# Fitting a minibinder to an ArsR family regulator

How can a small protein cover a patch of hydrophobic side chains while also accommodating the acids and bases around it? That is the problem posed by this largely helical site on an ArsR family transcriptional regulator from Archaeoglobaceae.

Target sequence, possibly a single domain: MREVIRMFVRDLDLIRFIEGNNGICISDVARRLKMPYSTAYVKVHRLEKAGLLDFEYVSGKKTIKLTETAIELIQALEMIEREKKELKH

Starting 76-residue binder: MSRRERGLELVAEVIELAMRGQSIEILIRALRLAKRWLLGEVSDEEFERRMRAVKRAAERAVREYRREMRRRGIPQ

Backbone model:
Amino acid sequence: MREVIRMFVRDLDLIRFIEGNNGICISDVARRLKMPYSTAYVKVHRLEKAGLLDFEYVSGKKTIKLTETAIELIQALEMIEREKKELKH
Amino acid sequence: MSRRERGLELVAEVIELAMRGQSIEILIRALRLAKRWLLGEVSDEEFERRMRAVKRAAERAVREYRREMRRRGIPQ
Repeated sequence: MREVIRMFVRDLDLIRFIEGNNGICISDVARRLKMPYSTAYVKVHRLEKAGLLDFEYVSGKKTIKLTETAIELIQALEMIEREKKELKH
Repeated sequence: MSRRERGLELVAEVIELAMRGQSIEILIRALRLAKRWLLGEVSDEEFERRMRAVKRAAERAVREYRREMRRRGIPQ
């Protein structure tokens, strides 16, 4: 149960990494996060298939961009976390 | 427990189920609904009805995931 939640948090960490590093490619993700390229490829494409990432060509390079859906989900999670904190105080 | 506290617990439960069921789509539905509710765009009554529907979908996703894991011989 807690392990499943931690797995999702790691996927959110990838999304937040991309949010802070607009215009990177999959090889940059692999290098920066110290994972095999094949692992980064699978993770990025899973998120793209789910509608959370898009690819954009900038100067001939395939770069990763967050979709509006991904930004909305980050905002929703931040709102939920903030509200939970306020109720605990 | 307040209505707001109960609603947030329901959201947390649905998120946990969506993650156990490996369903990003159900997660998106839950988070969008929760955001609209926290912004006051959806009444408490409507939120509860809709979030319980999302919960049922998440429970189905958990059953489907467990079935798939059994078919592949992976313990649950």

All structures and outcomes here are computed, with a structure prediction model judging each interface and nothing measured in a laboratory. Each variant is built from, and compared with, the incumbent, meaning the best design so far.

## Ile24Pro

Problem: Ile24, in binder helix 2, rests against target Ala50. What happens with proline there?

Solution: The variant ranks lower and is dropped. The binder shifts, Pro24 meets target Met1 and Ile5, and binder Ile28 leaves target Thr69. In this background, proline's rigid ring may seat the helix less well.

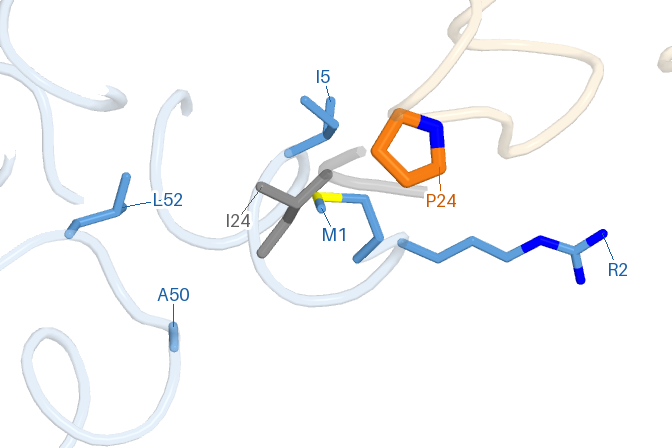
Ile24Pro, with the old side chain gray, the new one orange, and target residues including Met1, Ile5 and Ala50 blue. Dashes in these pictures mark polar contacts in a single prediction; the text follows the consensus of the predictions, so the two can differ.

## Leu8Phe/Leu38Phe

Problem: Binder Leu8, in helix 1, touches target Glu83 and Lys84, while Leu38, in helix 2, touches target Met79, Ile80 and Glu83. How do two phenylalanines compare?

Solution: The calculation strongly disfavors the pair, so both leucines stay. No reliable pose emerges. Aromatic rings may crowd the target helix, but neither mutation can be blamed individually.

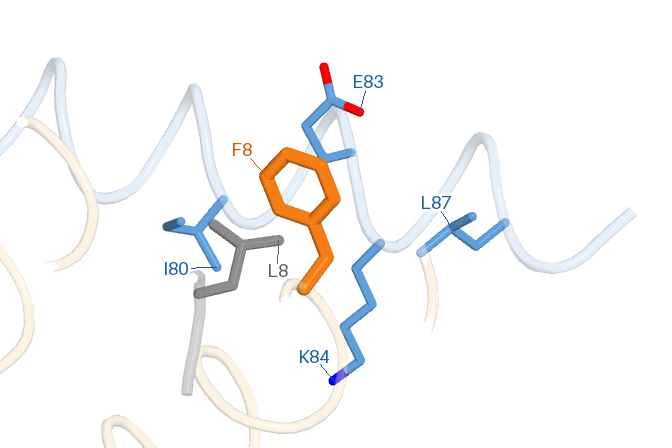
Leu8Phe with target Ile80, Glu83, Lys84 and Leu87.

## Leu8Pro/Lys35Asp

Problem: Binder Leu8 lies against target Glu83 and Lys84. Lys35, in helix 2, hydrogen-bonds to target Gln75 and contacts Ala76 and Met79. What do proline and aspartate do?

Solution: They are predicted to impair binding severely and are discarded. The binder cannot be placed with confidence. Proline could disrupt helix 1 and aspartate lacks lysine's reach, though their effects are not separated.

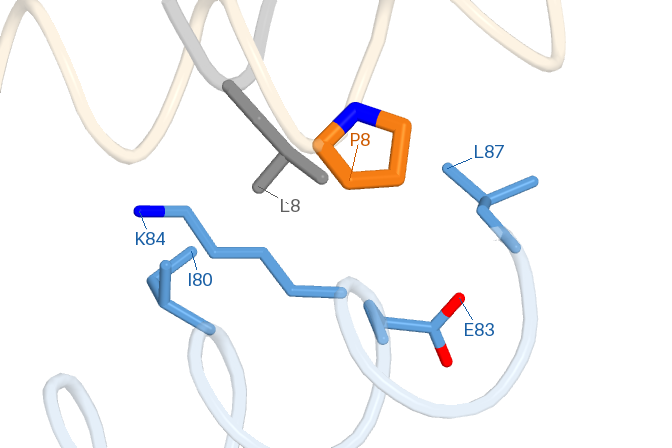
Leu8Pro with target Ile80, Glu83, Lys84 and Leu87.

## Gln22Glu

Problem: Gln22, in a binder loop, has no steady partner on the target. Does a negative charge matter here?

Solution: The ranking is essentially unchanged, and the starting design remains the incumbent. Glu22 forms salt bridges with target Arg10 and Arg46, but the cost of stripping water from these charges may offset their attraction.

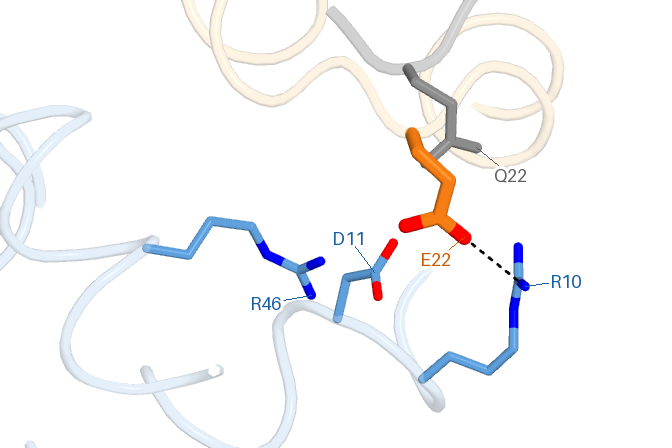
Gln22Glu with target Arg10, Asp11 and Arg46.

## Ala12Asp/Gln22Glu

Problem: Neither Ala12, in binder helix 1, nor the loop's Gln22 touches the target consistently. What if both become acidic?

Solution: This variant ranks higher and becomes the incumbent. Asp12 pairs with target Lys84, and Glu22 with target Arg46. In the shifted pose, binder Glu16 also bridges to target Arg10. Since Gln22Glu alone made little difference, Asp12 probably supplies the gain, either by itself or together with Glu22.

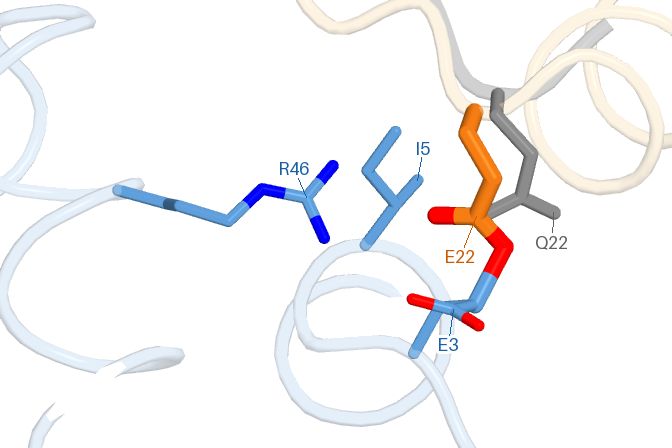
Gln22Glu with target Glu3, Ile5 and Arg46.

## Ile24Pro/Glu25Gln

Problem: In binder helix 2, Ile24 now touches target Ile5, Ala50 and Leu52, while binder Glu25 has no lasting contact. How does a proline followed by glutamine fare?

Solution: The pair is predicted to boost binding, and both mutations carry forward. The pose changes, setting Pro24 against target Arg46, Leu47 and Ala50, and Gln25 against Ala50. Binder Glu22 gains a salt bridge to target Lys43, although it also approaches the like charge of target Asp11. Proline is often tolerated near the start of a helix, and the contrast with Ile24Pro alone could reflect Gln25, the earlier acidic mutations, or both.

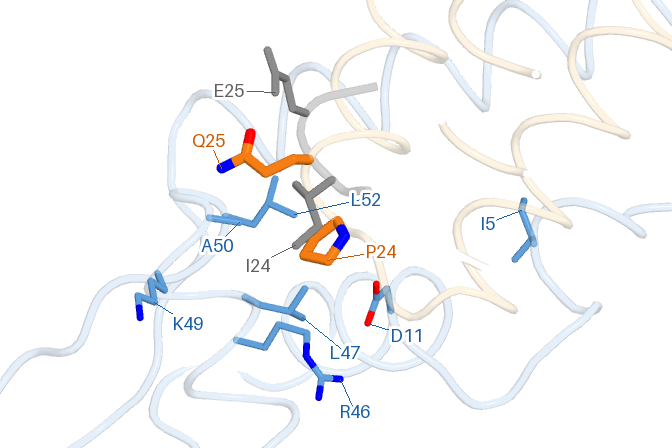
Ile24Pro/Glu25Gln with target residues including Arg46, Leu47, Ala50 and Leu52.

## Met19Glu/Glu22Asp

Problem: Met19, in binder helix 1, contacts target Leu12, and the loop's Glu22 bridges to target Lys43 and Arg46. What follows from adding one acid and shortening another?

Solution: The variant ranks far lower and is set aside. Glu19 only grazes target Arg10, Asp22 holds no steady contact, and binder Gln25 leaves target Ala50. Aspartate may be too short to reach the basic pair, but this variant alone cannot assign the loss.

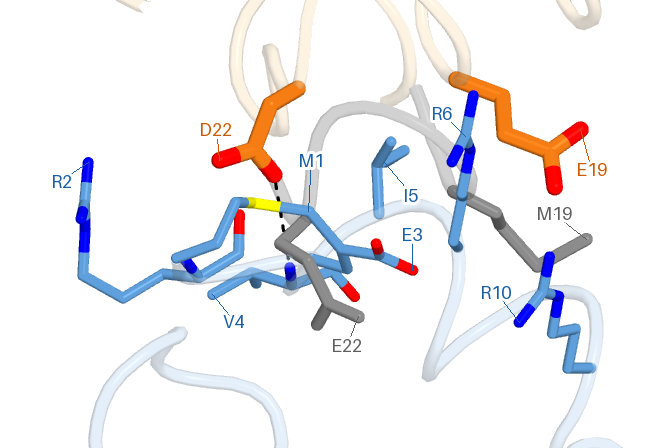
Met19Glu/Glu22Asp with target Met1 through Arg6, and Arg10.

## Glu5Lys/Leu27Val

Problem: Glu5, in binder helix 1, touches target Leu87, and Leu27, in helix 2, touches target Leu12. How does a charge reversal combine with a smaller hydrophobic residue?

Solution: Predicted binding diminishes sharply, so the incumbent stands. The binder moves, Lys5 scarcely reaches target Leu87, and Val27 has no stable contact. Valine's shorter reach and weaker helix preference could contribute, as could the reversed charge.

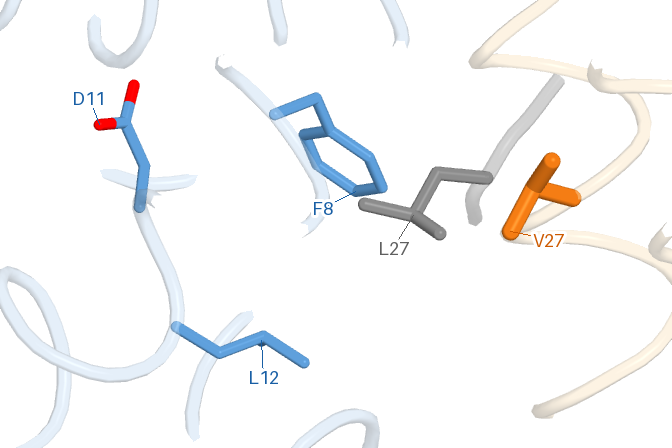
Leu27Val with target Phe8, Asp11 and Leu12.

## Pro24Trp

Problem: Binder Pro24 sits against target Arg46, Leu47 and Ala50. What does a much larger ring do at this end of helix 2?

Solution: Tryptophan is disfavored by the calculation, and proline stays. Trp24 reaches target Phe8, Ile15, Leu47, Ala50, Leu52 and Leu73. However, the pose shifts, separating binder Met19 from target Leu12 and binder Glu22 from target Lys43. The added hydrophobic contact apparently fails to repay that displacement.

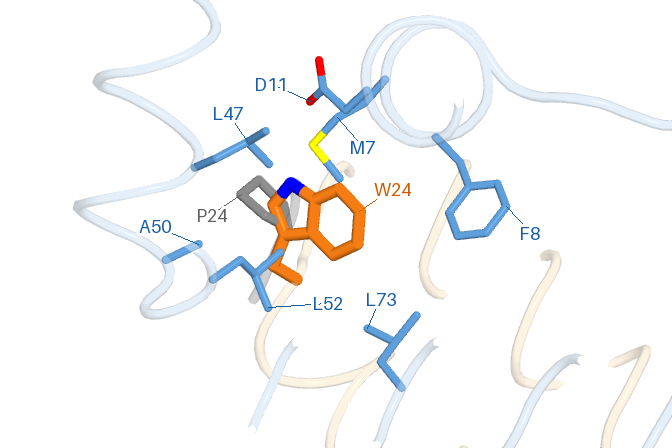
Pro24Trp with target residues including Phe8, Leu47, Leu52 and Leu73.

## Leu31Phe

Problem: Leu31, in binder helix 2, nestles among target Leu73, Ala76 and Leu77. How does phenylalanine suit this nonpolar patch?

Solution: It ranks far below the incumbent and is not kept. Phe31 retains target Leu73 and Ala76 but trades Leu77 for Ile80. Binder Met19 again loses target Leu12, and binder Glu22 loses target Lys43. The broad, flat ring probably fits less well than branched leucine, disturbing distant contacts.

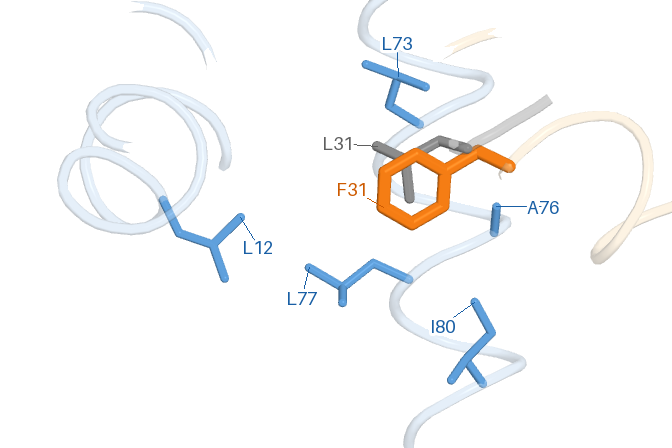
Leu31Phe with target Leu12, Leu73, Ala76, Leu77 and Ile80.

## Glu22Trp/Leu31Glu

Problem: Binder Glu22 pairs with target Lys43 and Arg46, while binder Leu31 contacts target Leu73, Ala76 and Leu77. What if the loop position turns aromatic and the helix position acidic?

Solution: The calculation heavily disfavors this variant, leaving the incumbent in place. There is no dependable pose to inspect. Removing salt bridges and putting a charge against a nonpolar patch are both plausible costs.

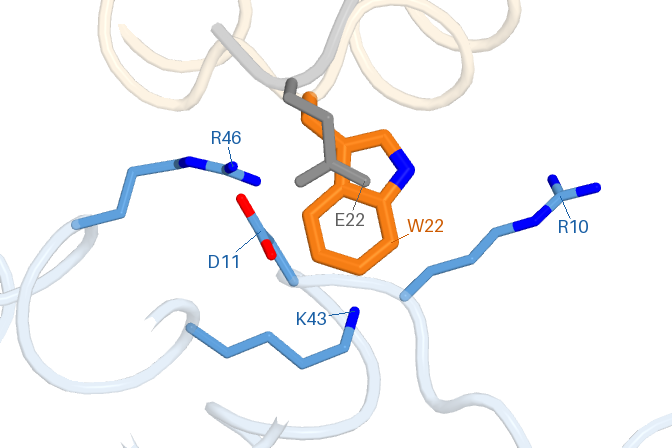
Glu22Trp with target Arg10, Asp11, Lys43 and Arg46.

## Asp12Leu

Problem: Asp12, in binder helix 1, forms a salt bridge with target Lys84. How does leucine, similarly branched but nonpolar, compare?

Solution: The mutation is predicted to diminish binding greatly, so aspartate remains. The new leucine touches target Lys84 without pairing with its charge, and binder Glu22, Pro24 and Gln25 lose target Lys43, Leu47 and Ala50, respectively. A wholly nonpolar side chain may be a poor neighbor for this lysine.

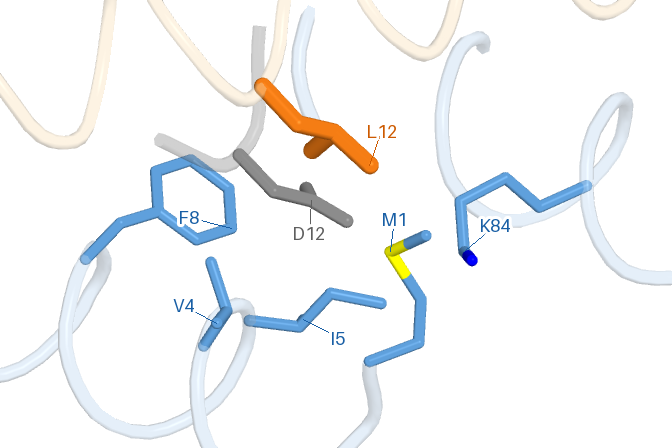
Asp12Leu with target Met1, Val4, Ile5, Phe8 and Lys84.

## Met19Glu

Problem: Binder Met19 leans on target Leu12 from helix 1. What does glutamate do here when binder Glu22 is left intact?

Solution: Predicted binding improves, making this variant the incumbent. Glu19 lies against target Arg10 and Asp11 and hydrogen-bonds to the backbone of target Asp11 and Leu12. Backbone NH groups are good partners for a carboxylate, which may outweigh repulsion from Asp11. The result also points to Glu22Asp as the liability in Met19Glu/Glu22Asp.

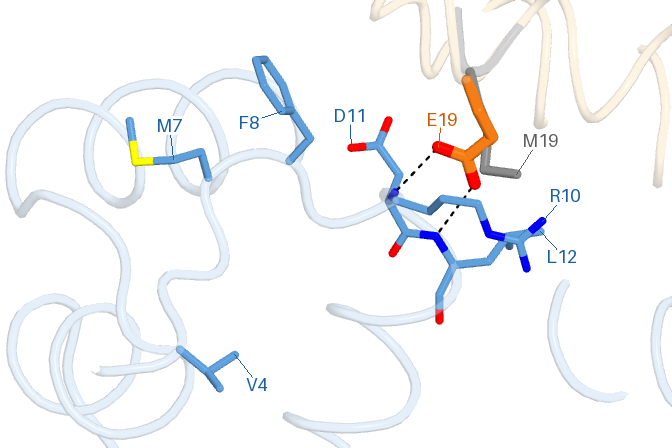
Met19Glu with target residues including Arg10, Asp11 and Leu12.

## Leu27Phe

Problem: Leu27, in binder helix 2, contacts target Leu12. What is the effect of an aromatic replacement?

Solution: The variant ranks much lower, and leucine is retained. Phe27 reaches target Ile5, Phe8, Val9 and Leu73, but the binder repositions, and its Glu19 loses both target Arg10 and the hydrogen bond to the Asp11 backbone. The extra bulk seems to pull that polar contact out of alignment.

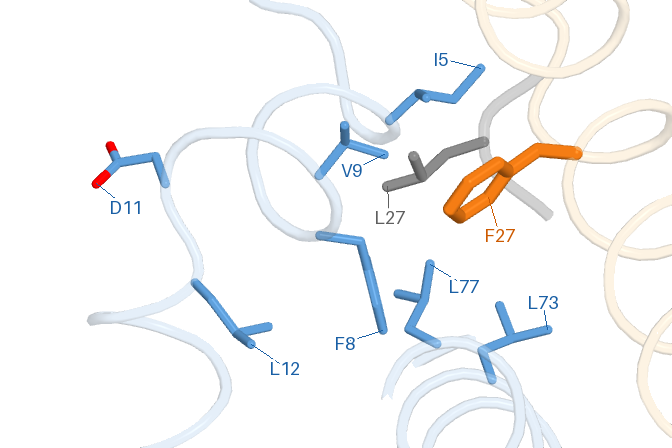
Leu27Phe with target residues including Ile5, Phe8, Val9, Leu12 and Leu73.

## Asp12Tyr

Problem: Binder Asp12 still pairs with target Lys84. How does tyrosine fare at this helix 1 position?

Solution: It ranks about level with the incumbent, which keeps aspartate. Tyr12 lies against target Ile80 and Lys84, and binder Ala34 gains contact with Ile80. Packing by a ring with a polar tip may compensate for the lost salt bridge in a way that leucine, tried before Met19Glu was adopted, does not.

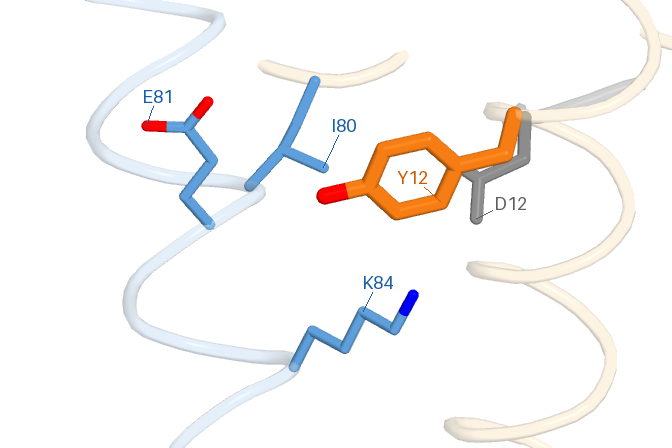
Asp12Tyr with target Ile80, Glu81 and Lys84.

## Ile74Gly

Problem: Ile74, in a loop near the binder's C terminus, makes no persistent target contact. Does removing its side chain matter?

Solution: Predicted binding hardly changes, and the incumbent stays. Gly74 also lacks a steady partner, which suggests that this position lies outside the interface.

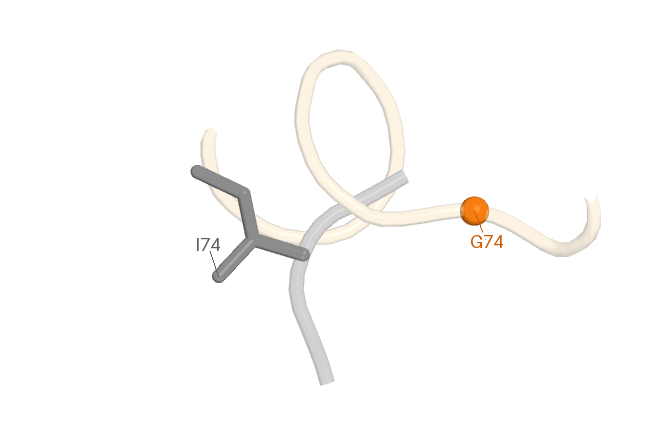
Ile74Gly, with the old binder laid onto the new pose and no target residue close enough to draw.

## Ala12Asp/Met19Glu/Gln22Glu/Ile24Pro/Glu25Gln

The best design overall carries these five mutations. It ranks far higher than the start, and its interface is predicted with confidence.

Final sequence: MSRRERGLELVDEVIELAERGESPQILIRALRLAKRWLLGEVSDEEFERRMRAVKRAAERAVREYRREMRRRGIPQ

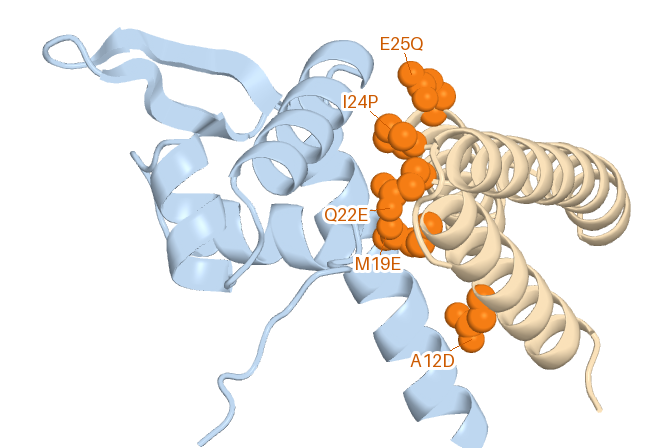
The final complex, with the target pale blue, the binder pale orange, and side chains that differ from the start as orange spheres.

## What this target wants from a binder

The predictions favor an aliphatic face on binder helix 2. Leu27 meets target Leu12, Ile28 meets target Leu52 and Thr69, and Leu31 sits among target Leu12, Leu73, Ala76 and Leu77. Farther along, binder Lys35, Leu38 and Leu39 gather around target Met79, and binder Arg32 pairs with target Glu72.

Around that face, they favor well-placed charges: binder Glu19 at the backbone of target Asp11 and Leu12, binder Glu22 reaching target Lys43 and Arg46, and binder Arg4 beside target Glu83. Binder position 12, facing target Lys84, takes aspartate or tyrosine about equally well. Binder Pro24 is favored together with Gln25 in the acidic background, but not alone in the starting design.

The calculations argue against phenylalanine at binder positions 27 and 31, tryptophan at 24, leucine at 12, and aspartate at 22 alongside Glu19. Binder Glu5, Leu8, Lys35 and Leu38 change only in disfavored pairs, so keeping them is prudent, although their individual importance is untested. Judge any larger side chain by the contacts it displaces as well as those it adds.